User: One phenylalanine stands out on this target: it sits in a strand, just after a leucine and close to a lysine. The target is an mRNA interferase from Eubacteriales, one of a class of enzymes that cut messenger RNA. I want to know what a small binder needs in order to hold this site.
Target sequence: MTTFNKYDVIFGEFPDNDGSIQSGYRPGIVIQNNIGNKYSPTLIVMPLTSRLKNLEQATHLFIKHSKENGLKRDSILLAEQISTINKEKAKKIGHIEDRMLQKDIFKCFIYSAAYGERDADLKELKMS
Starting binder: SEILEEVRELAKEIGYPKSSFYRFVANEIRSGKKSLSELIKEYEDMYPYGDDKTKKFLEKLIEILRKYQ

Predicted complex (target, then binder):
């Protein structure tokens, strides 16, 4: 019985959205929290690509392949192409062990949705 | 070091001063864990997978490293 955790590297089937995003059976990183990972039939993941392009984009993060993460090639995380995938079709291949890299991954996830969210008042929302 | 300064200037010229890839490269050089030959080999292996901008960065990066061999 495979257990998935946040920051696991997985192979899974990513949906095709008119060819505009990375789709098909490919690696990705789990960003879903571990309560969801335990109880949900789905995973929230961000895809990886071995094409080293658009490296200046804030939602793109370079991931060096390693034995621990299970990647065979250096990859770029595409946080803006976040997907929900079927847990049954996912296979764990490794894990991101480095905490600094985990923080960078989380920042990319946040940037993909939150950057520019408030016009001038995002600071006020943090106060509370 | 002189290498890190040249690489920093290269990153600025290419438009990568804040990219995670530039940070990865800088950290590899700073760590000293790999020889210049090992670093050159690593970056040559990445070259086919890069877009034009990344290829340009890698070409010039390799040139910098070769100057110090």
């Amino acid at each position: 019985m495979t257990t998935f955790n946040k920051y696991d590297v997985i192979f899974g089937e990513f949906p095709d959205n008119d060819g505009s995003i990375q789709s098909g059976y490919r690696p990705g990183i789990v960003i879903q929290n571990n309560i969801g990972n335990k109880y949900s039939p789905t995973l929230i993941v961000m895809p990886l690509t071995s094409r080293l392009k658009n490296l200046e984009q804030a939602t793109h993060l370079f991931i060096k392949h390693s034995k621990e993460n299970g990647l065979k090639r250096d990859s770029i995380l595409l946080a803006e192409q976040i997907s929900t995938i079927n847990k049954e079709k996912a296979k764990k291949i490794g894990h991101i062990e480095d905490r600094m890299l985990q923080k960078d991954i989380f920042k990319c996830f946040i940037y993909s949705a939150a950057y520019g969210e408030r016009d001038a008042d995002l600071k006020e929302l943090k106060m509370s | 070091s002189e290498i890190l300064e040249e690489v920093r200037e290269l990153a600025k010229e290419i438009g990568y001063p804040k990219s995670s890839f530039y940070r990865f490269v800088a950290n590899e050089i700073r760590s000293g864990k790999k020889s210049l030959s090992e670093l050159i080999k690593e970056y040559e292996d990445m070259y086919p997978y890069g877009d034009d901008k990344t290829k340009k960065f890698l070409e010039k990066l390799i040139e910098i490293l070769r100057k110090y061999q």

Reply: That phenylalanine is F62, with L61 beside it and K64 nearby. The rest of the site is mostly loop: R51, L52, K53, L55 and E56, plus R73 and D74. Every structure and every binding result here is computed; none has been measured. In the starting model, binder F21 and F24 pack on target F62, while binder Y49 and D51 line up along target L52. Each trial changes the working design, which is replaced only when a variant ranks higher.

User: Take S20L with Y49F first. S20 is in helix 2 and Y49 in helix 3. What happens?

Reply: The pair ranks far lower, so the working design stays as it is. S20 packs on target L61, and its side chain hydrogen-bonds to the backbone of F62. Y49 packs on target L52 and R73, hydrogen-bonds to R73, and shares a backbone-to-backbone hydrogen bond with L52. With both substitutions, the model no longer settles on a reliable binding arrangement. One likely factor is that leucine's side chain cannot hydrogen-bond as serine's does, but the trial doesn't separate the two changes.

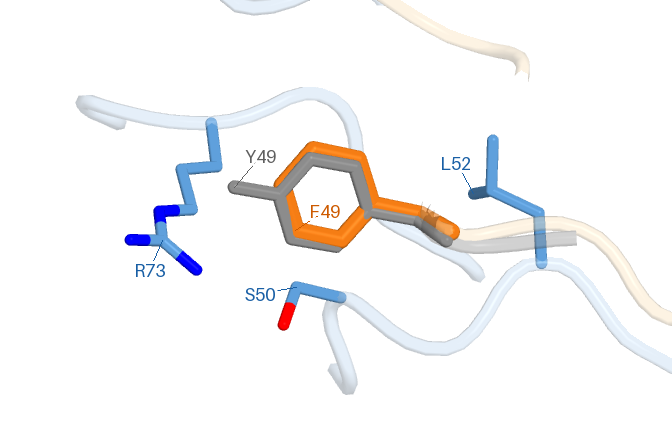
Y49F near target S50, L52 and R73, with the old side chain in gray, the new one in orange and the target's residues in blue. Throughout, dashed lines are the polar contacts of just the one model drawn; only those that persist from model to model count as bonds in the text.

User: What about D51E, in the loop after helix 3? It keeps the charge and lengthens the side chain.

Reply: Computed binding is essentially unchanged, and the substitution is not carried forward. D51 packs on target K53, and its side chain hydrogen-bonds to the backbone of N54. E51 gives up the N54 bond but forms a salt bridge with target R51 and packs on both R51 and K53. The backbone hydrogen bond with L52 survives. Probably one polar contact is simply traded for another.

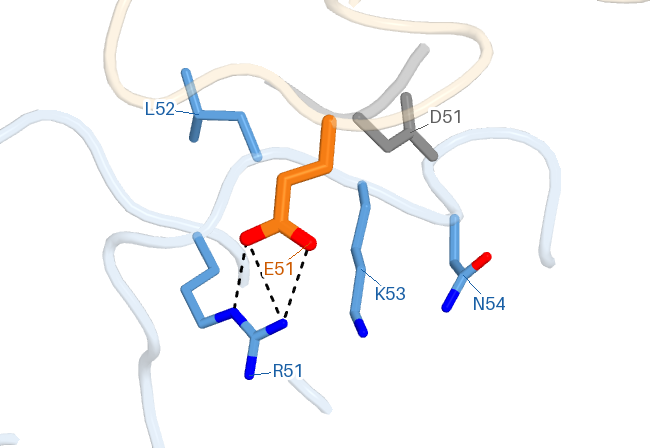
D51E near target R51, L52, K53 and N54.

User: Now combine D51E with E42M, which removes a charge from helix 3.

Reply: This pair is favored by the calculation, and both substitutions enter the working design. E42 forms a salt bridge with target K64 but also sits near D74, which carries the same negative charge. M42 has no charge and packs on K64 instead. E51 makes the same new contacts as before. Since D51E alone changes little, the gain points toward E42M, perhaps through relief of the repulsion from D74, though E42M is not tested by itself.

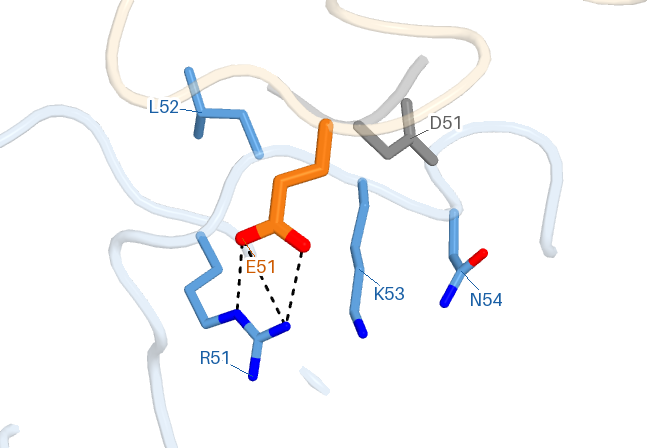
D51E, from the trial that also carries E42M, near target R51, L52, K53 and N54.

User: Next, four together: S19I, M42F, M46F and E51A. S19 is in the loop before helix 2, and M46 is in helix 3.

Reply: The modelled interaction becomes far weaker, and none of the four is kept. Beforehand, S19 only grazes target L55, M42 packs on K64, M46 packs on F62 and K64, and E51 pairs with R51. Afterward there is no dependable interface to read. Alanine cannot replace the salt bridge to R51, which may contribute, but the blame can't be divided among four changes.

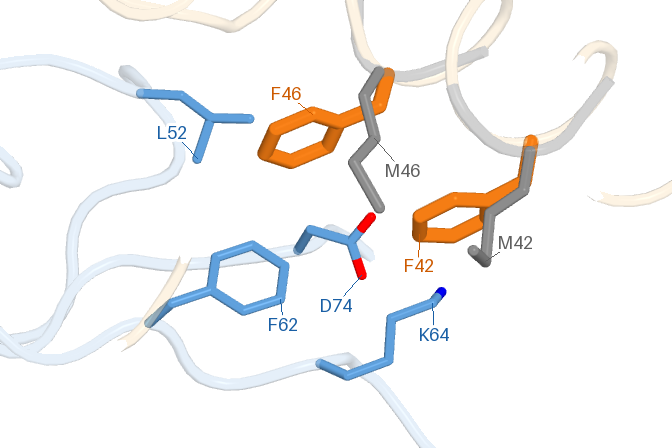
M46F and M42F, laid onto the earlier design's pose, near target L52, F62, K64 and D74.

User: Try something small: G50A, in the loop beside E51.

Reply: It ranks level with the working design, which stays unchanged. Both G50 and A50 make only a slight contact with target L52. E51 gains a salt bridge with target K53, yet the prediction hardly moves. An added methyl group seems to be tolerated here.

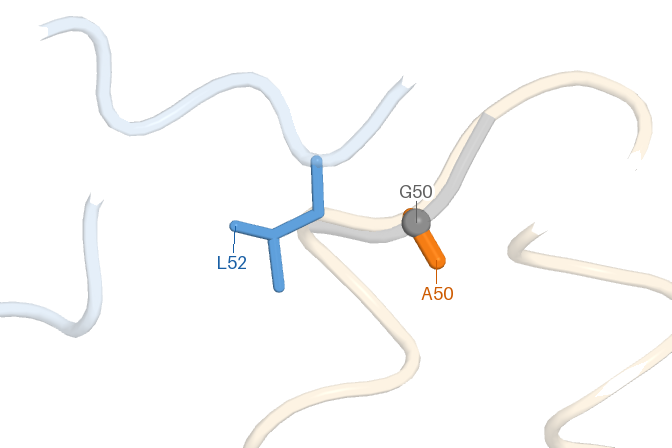
G50A near target L52.

User: And Y16G, S19L, F24H and Y49V together? Y16 is in the loop after helix 1, and F24 is in helix 2.

Reply: That set is expected to be a much weaker binder, and it is dropped. Y16 packs on target L55 and E56, F24 on F62 and K64, and Y49 on L52 and R73. The variant's pose is too uncertain to show what replaces them. Three aromatic side chains become smaller or more polar at once, a plausible cause, but no single one can be singled out.

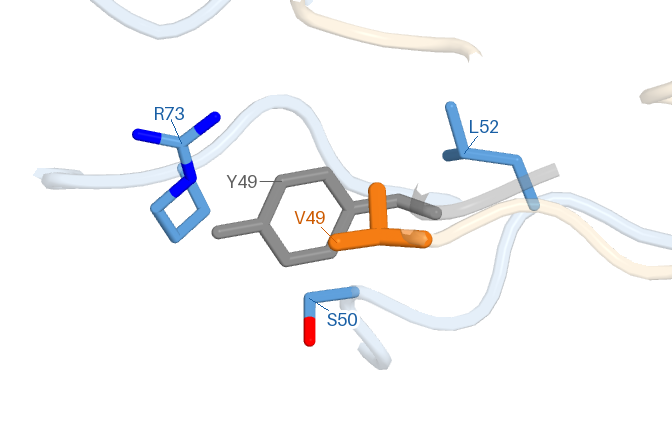
Y49V, laid onto the earlier design's pose, near target S50, L52 and R73.

User: What if E51 goes back to aspartate, as E51D, now that M42 is in place?

Reply: Computed binding goes down plainly, so E51 stays. The shorter D51 loses the salt bridge and packing with target R51. It keeps the backbone bond to L52 and the packing on K53, and regains its side-chain bond to the backbone of N54. The likely reason is reach: aspartate has the right charge but is too short for R51. In the starting design, the same exchange made little difference, so the preference appears to depend on the surroundings.

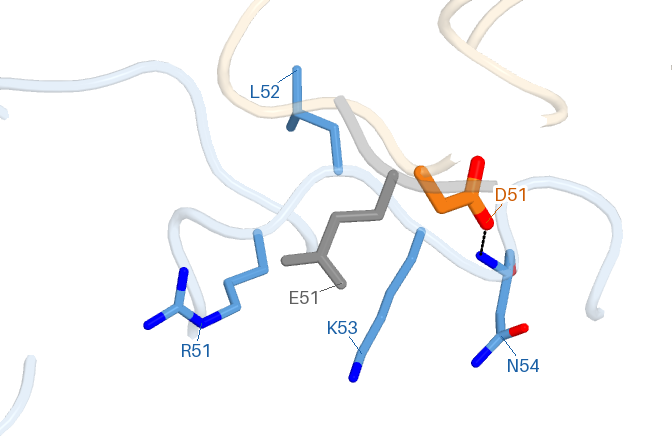
E51D near target R51, L52, K53 and N54.

User: Does E44Q, in helix 3, add anything to G50A?

Reply: No real change is predicted, and neither substitution is carried forward. Residue 44 has no steady target contact as glutamate or as glutamine, and A50 again only skims target L52. Losing a charge that touches nothing on the target would be expected to matter little.

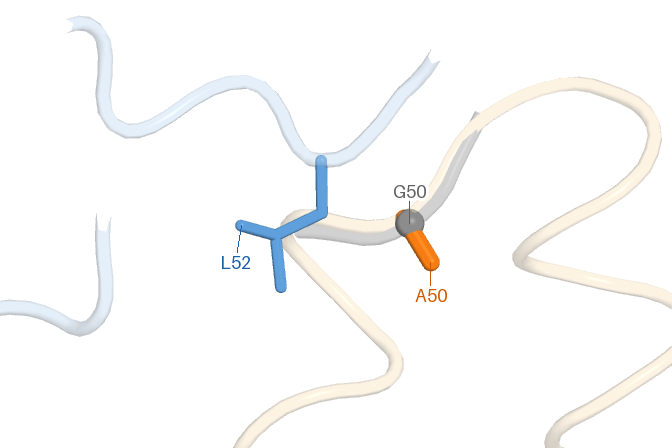
G50A, from the trial that also carries E44Q, near target L52.

User: Then F24Y with Y49E, one aromatic exchange and one new negative charge?

Reply: The pair is strongly disfavored by the calculation, and the working design stands. F24 packs on target F62 and K64, and Y49 on L52 and R73; neither set of contacts can be confirmed in the variant. Glutamate could in principle attract R73, but it lacks the ring that packs on L52, which may be the greater loss. F24Y could also be responsible.

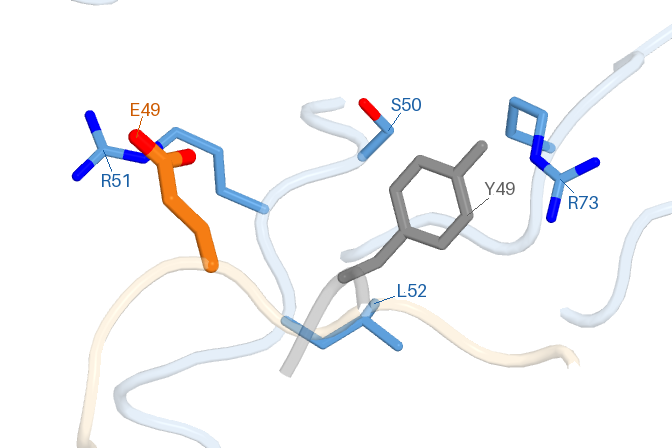
Y49E, laid onto the earlier design's pose, near target S50, R51, L52 and R73.

User: How about Y16A, F21E, Y49E and E51M? F21 is in helix 2.

Reply: This variant ranks far below the working design and is set aside. F21 packs on target L55 and F62, Y16 on L55 and E56, Y49 on L52 and R73, and E51 pairs with R51. No trustworthy set of contacts replaces these. A charged glutamate beside greasy L55 and F62 is a likely problem, though the other three changes are not excluded.

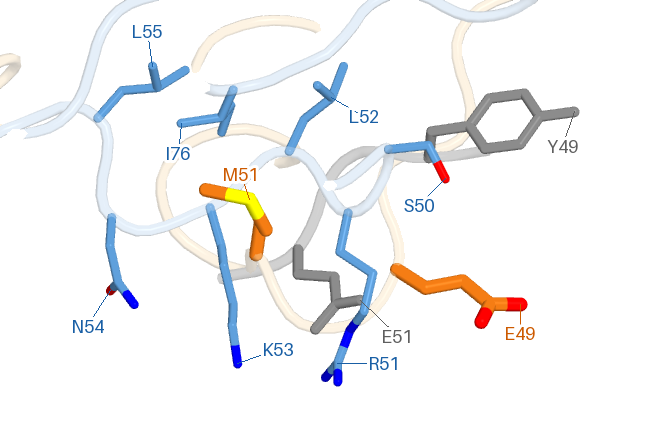
E51M and Y49E, laid onto the earlier design's pose, near target S50, R51, L52, K53, N54, L55 and I76.

User: Consider P17L, L39Q, G50A and T54V. T54 is in helix 4; P17 is in a loop and L39 in helix 3.

Reply: The modelled interaction gets stronger, and all four join the working design. The clearest change at the interface is at 54. T54 hydrogen-bonds through its side chain to the backbone of target L52 and packs on L52; V54 loses that bond but packs on L52, K53 and L55. Valine's greasier side chain may suit the two leucines better. G50A is neutral alone, and residues 17 and 39 have no steady target contact, so T54V is a candidate for the gain, not a proven cause.

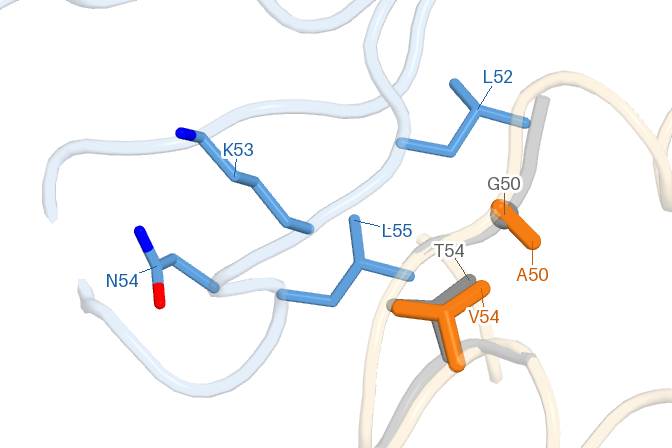
T54V and G50A near target L52, K53, N54 and L55.

User: With those in place, what do F21Y, R23K, Y49V and E51A do? R23 is in helix 2.

Reply: The set is expected to bind much more weakly, and it is rejected. R23 forms a salt bridge with target D104, F21 packs on L55 and F62, Y49 packs on L52 and R73, and E51 pairs with R51. The model gives no reliable contacts for the replacements. R23K at least keeps its positive charge, whereas E51A removes the partner for R51, a possible but unisolated cause.

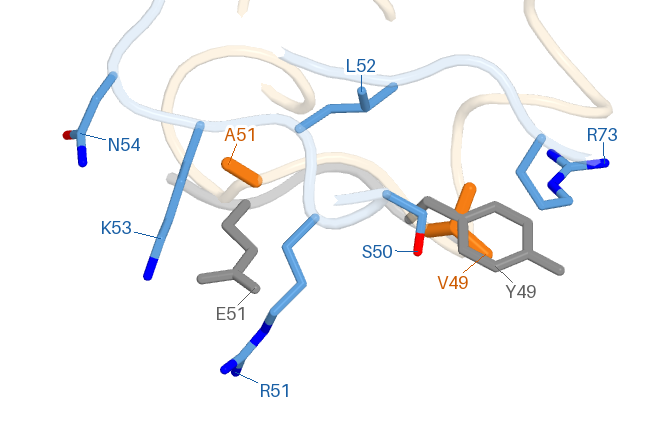
Y49V and E51A, laid onto the earlier design's pose, near target S50, R51, L52, K53, N54 and R73.

User: Now S19E, S20D, F21G and F24G, all at or near the start of helix 2.

Reply: Computed binding falls sharply, and nothing is carried forward. F21 and F24 both pack on target F62, S20 packs on L61 and bonds to the backbone of F62, and S19 lightly touches L55. The variant has no settled pose. Glycine has no side chain to pack with, so losing both phenylalanines is a reasonable suspect, alongside the two added charges.

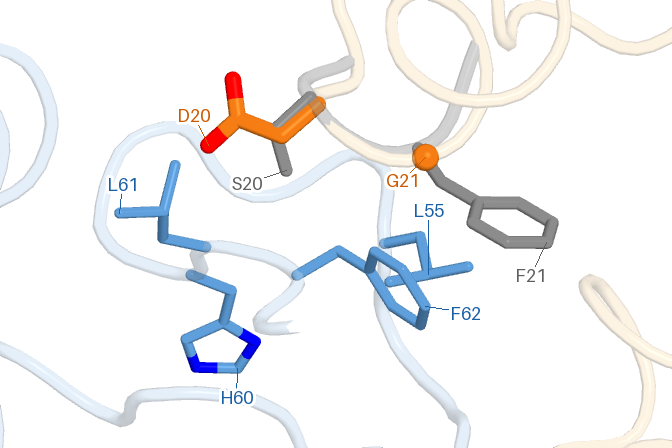
S20D and F21G, laid onto the earlier design's pose, near target L55, H60, L61 and F62.

User: What about D45A, Y49F, E51F and V54A? D45 is in helix 3.

Reply: It comes out about even, so the working design is retained. F49 keeps the backbone bond with target L52 and still packs on R73, but no longer on L52. F51 gives up the salt bridge with R51, yet packs on R51 and K53. A54 only grazes the residues V54 packs on, and residue 45 has no steady target contact either way. Packing by F51 may offset some losses. Y49F can evidently be tolerated in this combination.

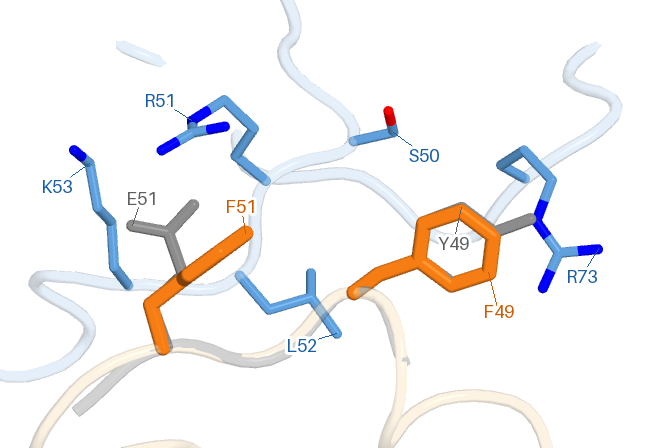
Y49F and E51F near target S50, R51, L52, K53 and R73.

User: And Y16L, S20V, F21W and M46V?

Reply: The calculation puts this variant far lower, and all four are discarded. Y16 packs on target L55 and E56, F21 on L55 and F62, and M46 on L52 and F62, while S20 adds its side-chain bond to the backbone of F62. None of this is reliably recovered. Valine cannot make that bond, which may hurt, but three neighboring contacts change too.

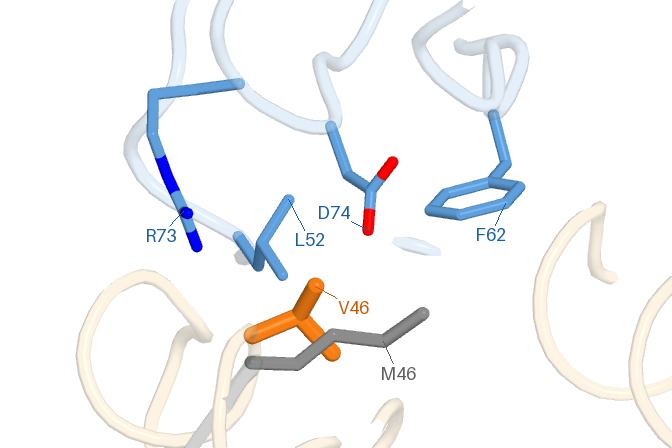
M46V, laid onto the earlier design's pose, near target L52, F62, R73 and D74.

User: Would larger side chains help: F24Y, Y49W, E51W and V54L?

Reply: They are expected to make a far weaker binder, and the working design is unchanged. F24 packs on target F62 and K64, Y49 on L52 and R73, and V54 on L52, K53 and L55; E51 pairs with R51. The variant yields no dependable contacts. Losing the charge at 51 is not a sufficient explanation, since F51 was tolerated in another combination. Too much added bulk is possible, but unproven.

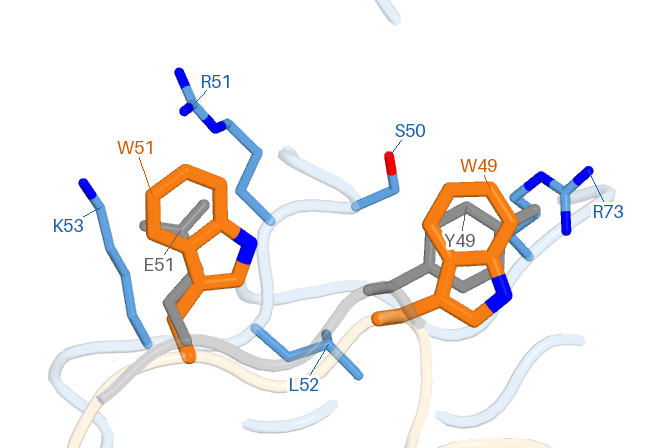
Y49W and E51W near target S50, R51, L52, K53 and R73.

User: Try I14F, in helix 1.

Reply: This single substitution ranks higher, and F14 enters the working design. Neither I14 nor F14 has a steady target contact. Elsewhere, Y49 gains a hydrogen bond to target R73 and loses its packing on L52. Those shifts don't clearly explain the gain; an effect within the binder is possible, but the contacts can't show it.

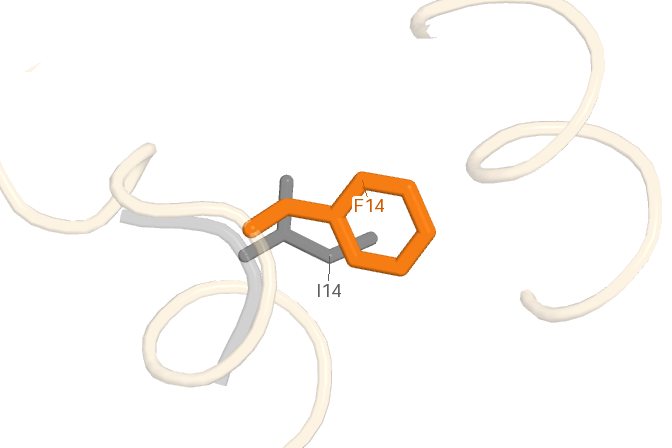
I14F, with no target residue close enough to be drawn.

User: And G15R, F21Y, Y49R and E51I? G15 is in the loop after helix 1.

Reply: The modelled interaction is much weaker, and the set is not kept. G15 barely meets target E56, F21 packs on L55 and F62, Y49 packs on and hydrogen-bonds to R73, and E51 pairs with R51. No convincing interface remains. R49 would bring a positive charge toward positively charged R73, a likely drawback, though not an isolated one.

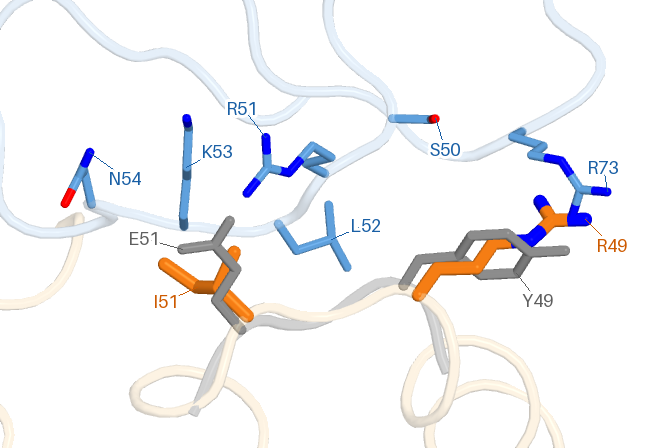
Y49R and E51I, laid onto the earlier design's pose, near target S50, R51, L52, K53, N54 and R73.

User: Where does that leave the best design?

Reply: The best is the working design with I14F, P17L, L39Q, E42M, G50A, D51E and T54V. It ranks far higher than the start, and its modelled interface is confident.
Final binder: SEILEEVRELAKEFGYLKSSFYRFVANEIRSGKKSLSEQIKMYEDMYPYAEDKVKKFLEKLIEILRKYQ

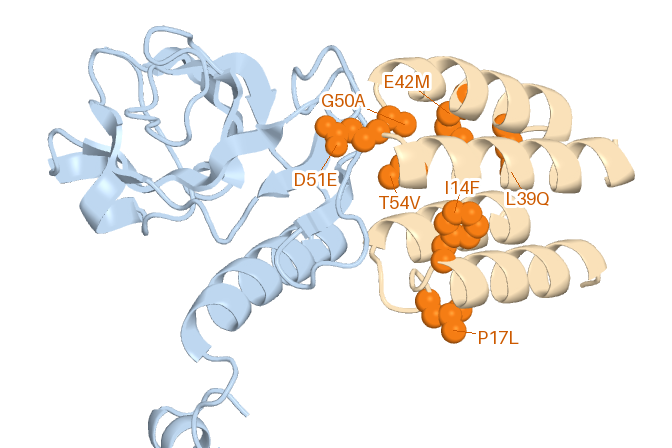
The whole final complex, with the target in pale blue, the binder in pale orange and the side chains that differ from the start as orange spheres.

User: So what does this target want from a binder?

Reply: Around target F62, L61 and L55, the predictions favor keeping F21 and F24 as phenylalanines and S20 as a small side chain that can hydrogen-bond. Every replacement tried at these positions falls in a far weaker set, even tyrosine for either phenylalanine, but always with other changes. Y16, against L55 and E56, shows the same pattern, as do M46, against L52 and F62, and R23, which pairs with D104.

Near K64 and D74, an uncharged, packing M42 looks better than glutamate. Along the loop, position 49 seems to want an aromatic ring against R73: phenylalanine is tolerated in one combination, while valine, glutamate, arginine and tryptophan appear only in failing ones. At 51, glutamate is the favored partner for R51. Aspartate is plainly weaker in the one direct test after E42M, though phenylalanine can be tolerated. At 54, a modest greasy side chain such as valine suits L52 and L55.

What to avoid, on these predictions, is charge or lost side chains in the greasy patch, and positive charge facing R73. I14F is a reminder that a residue without target contacts can still matter.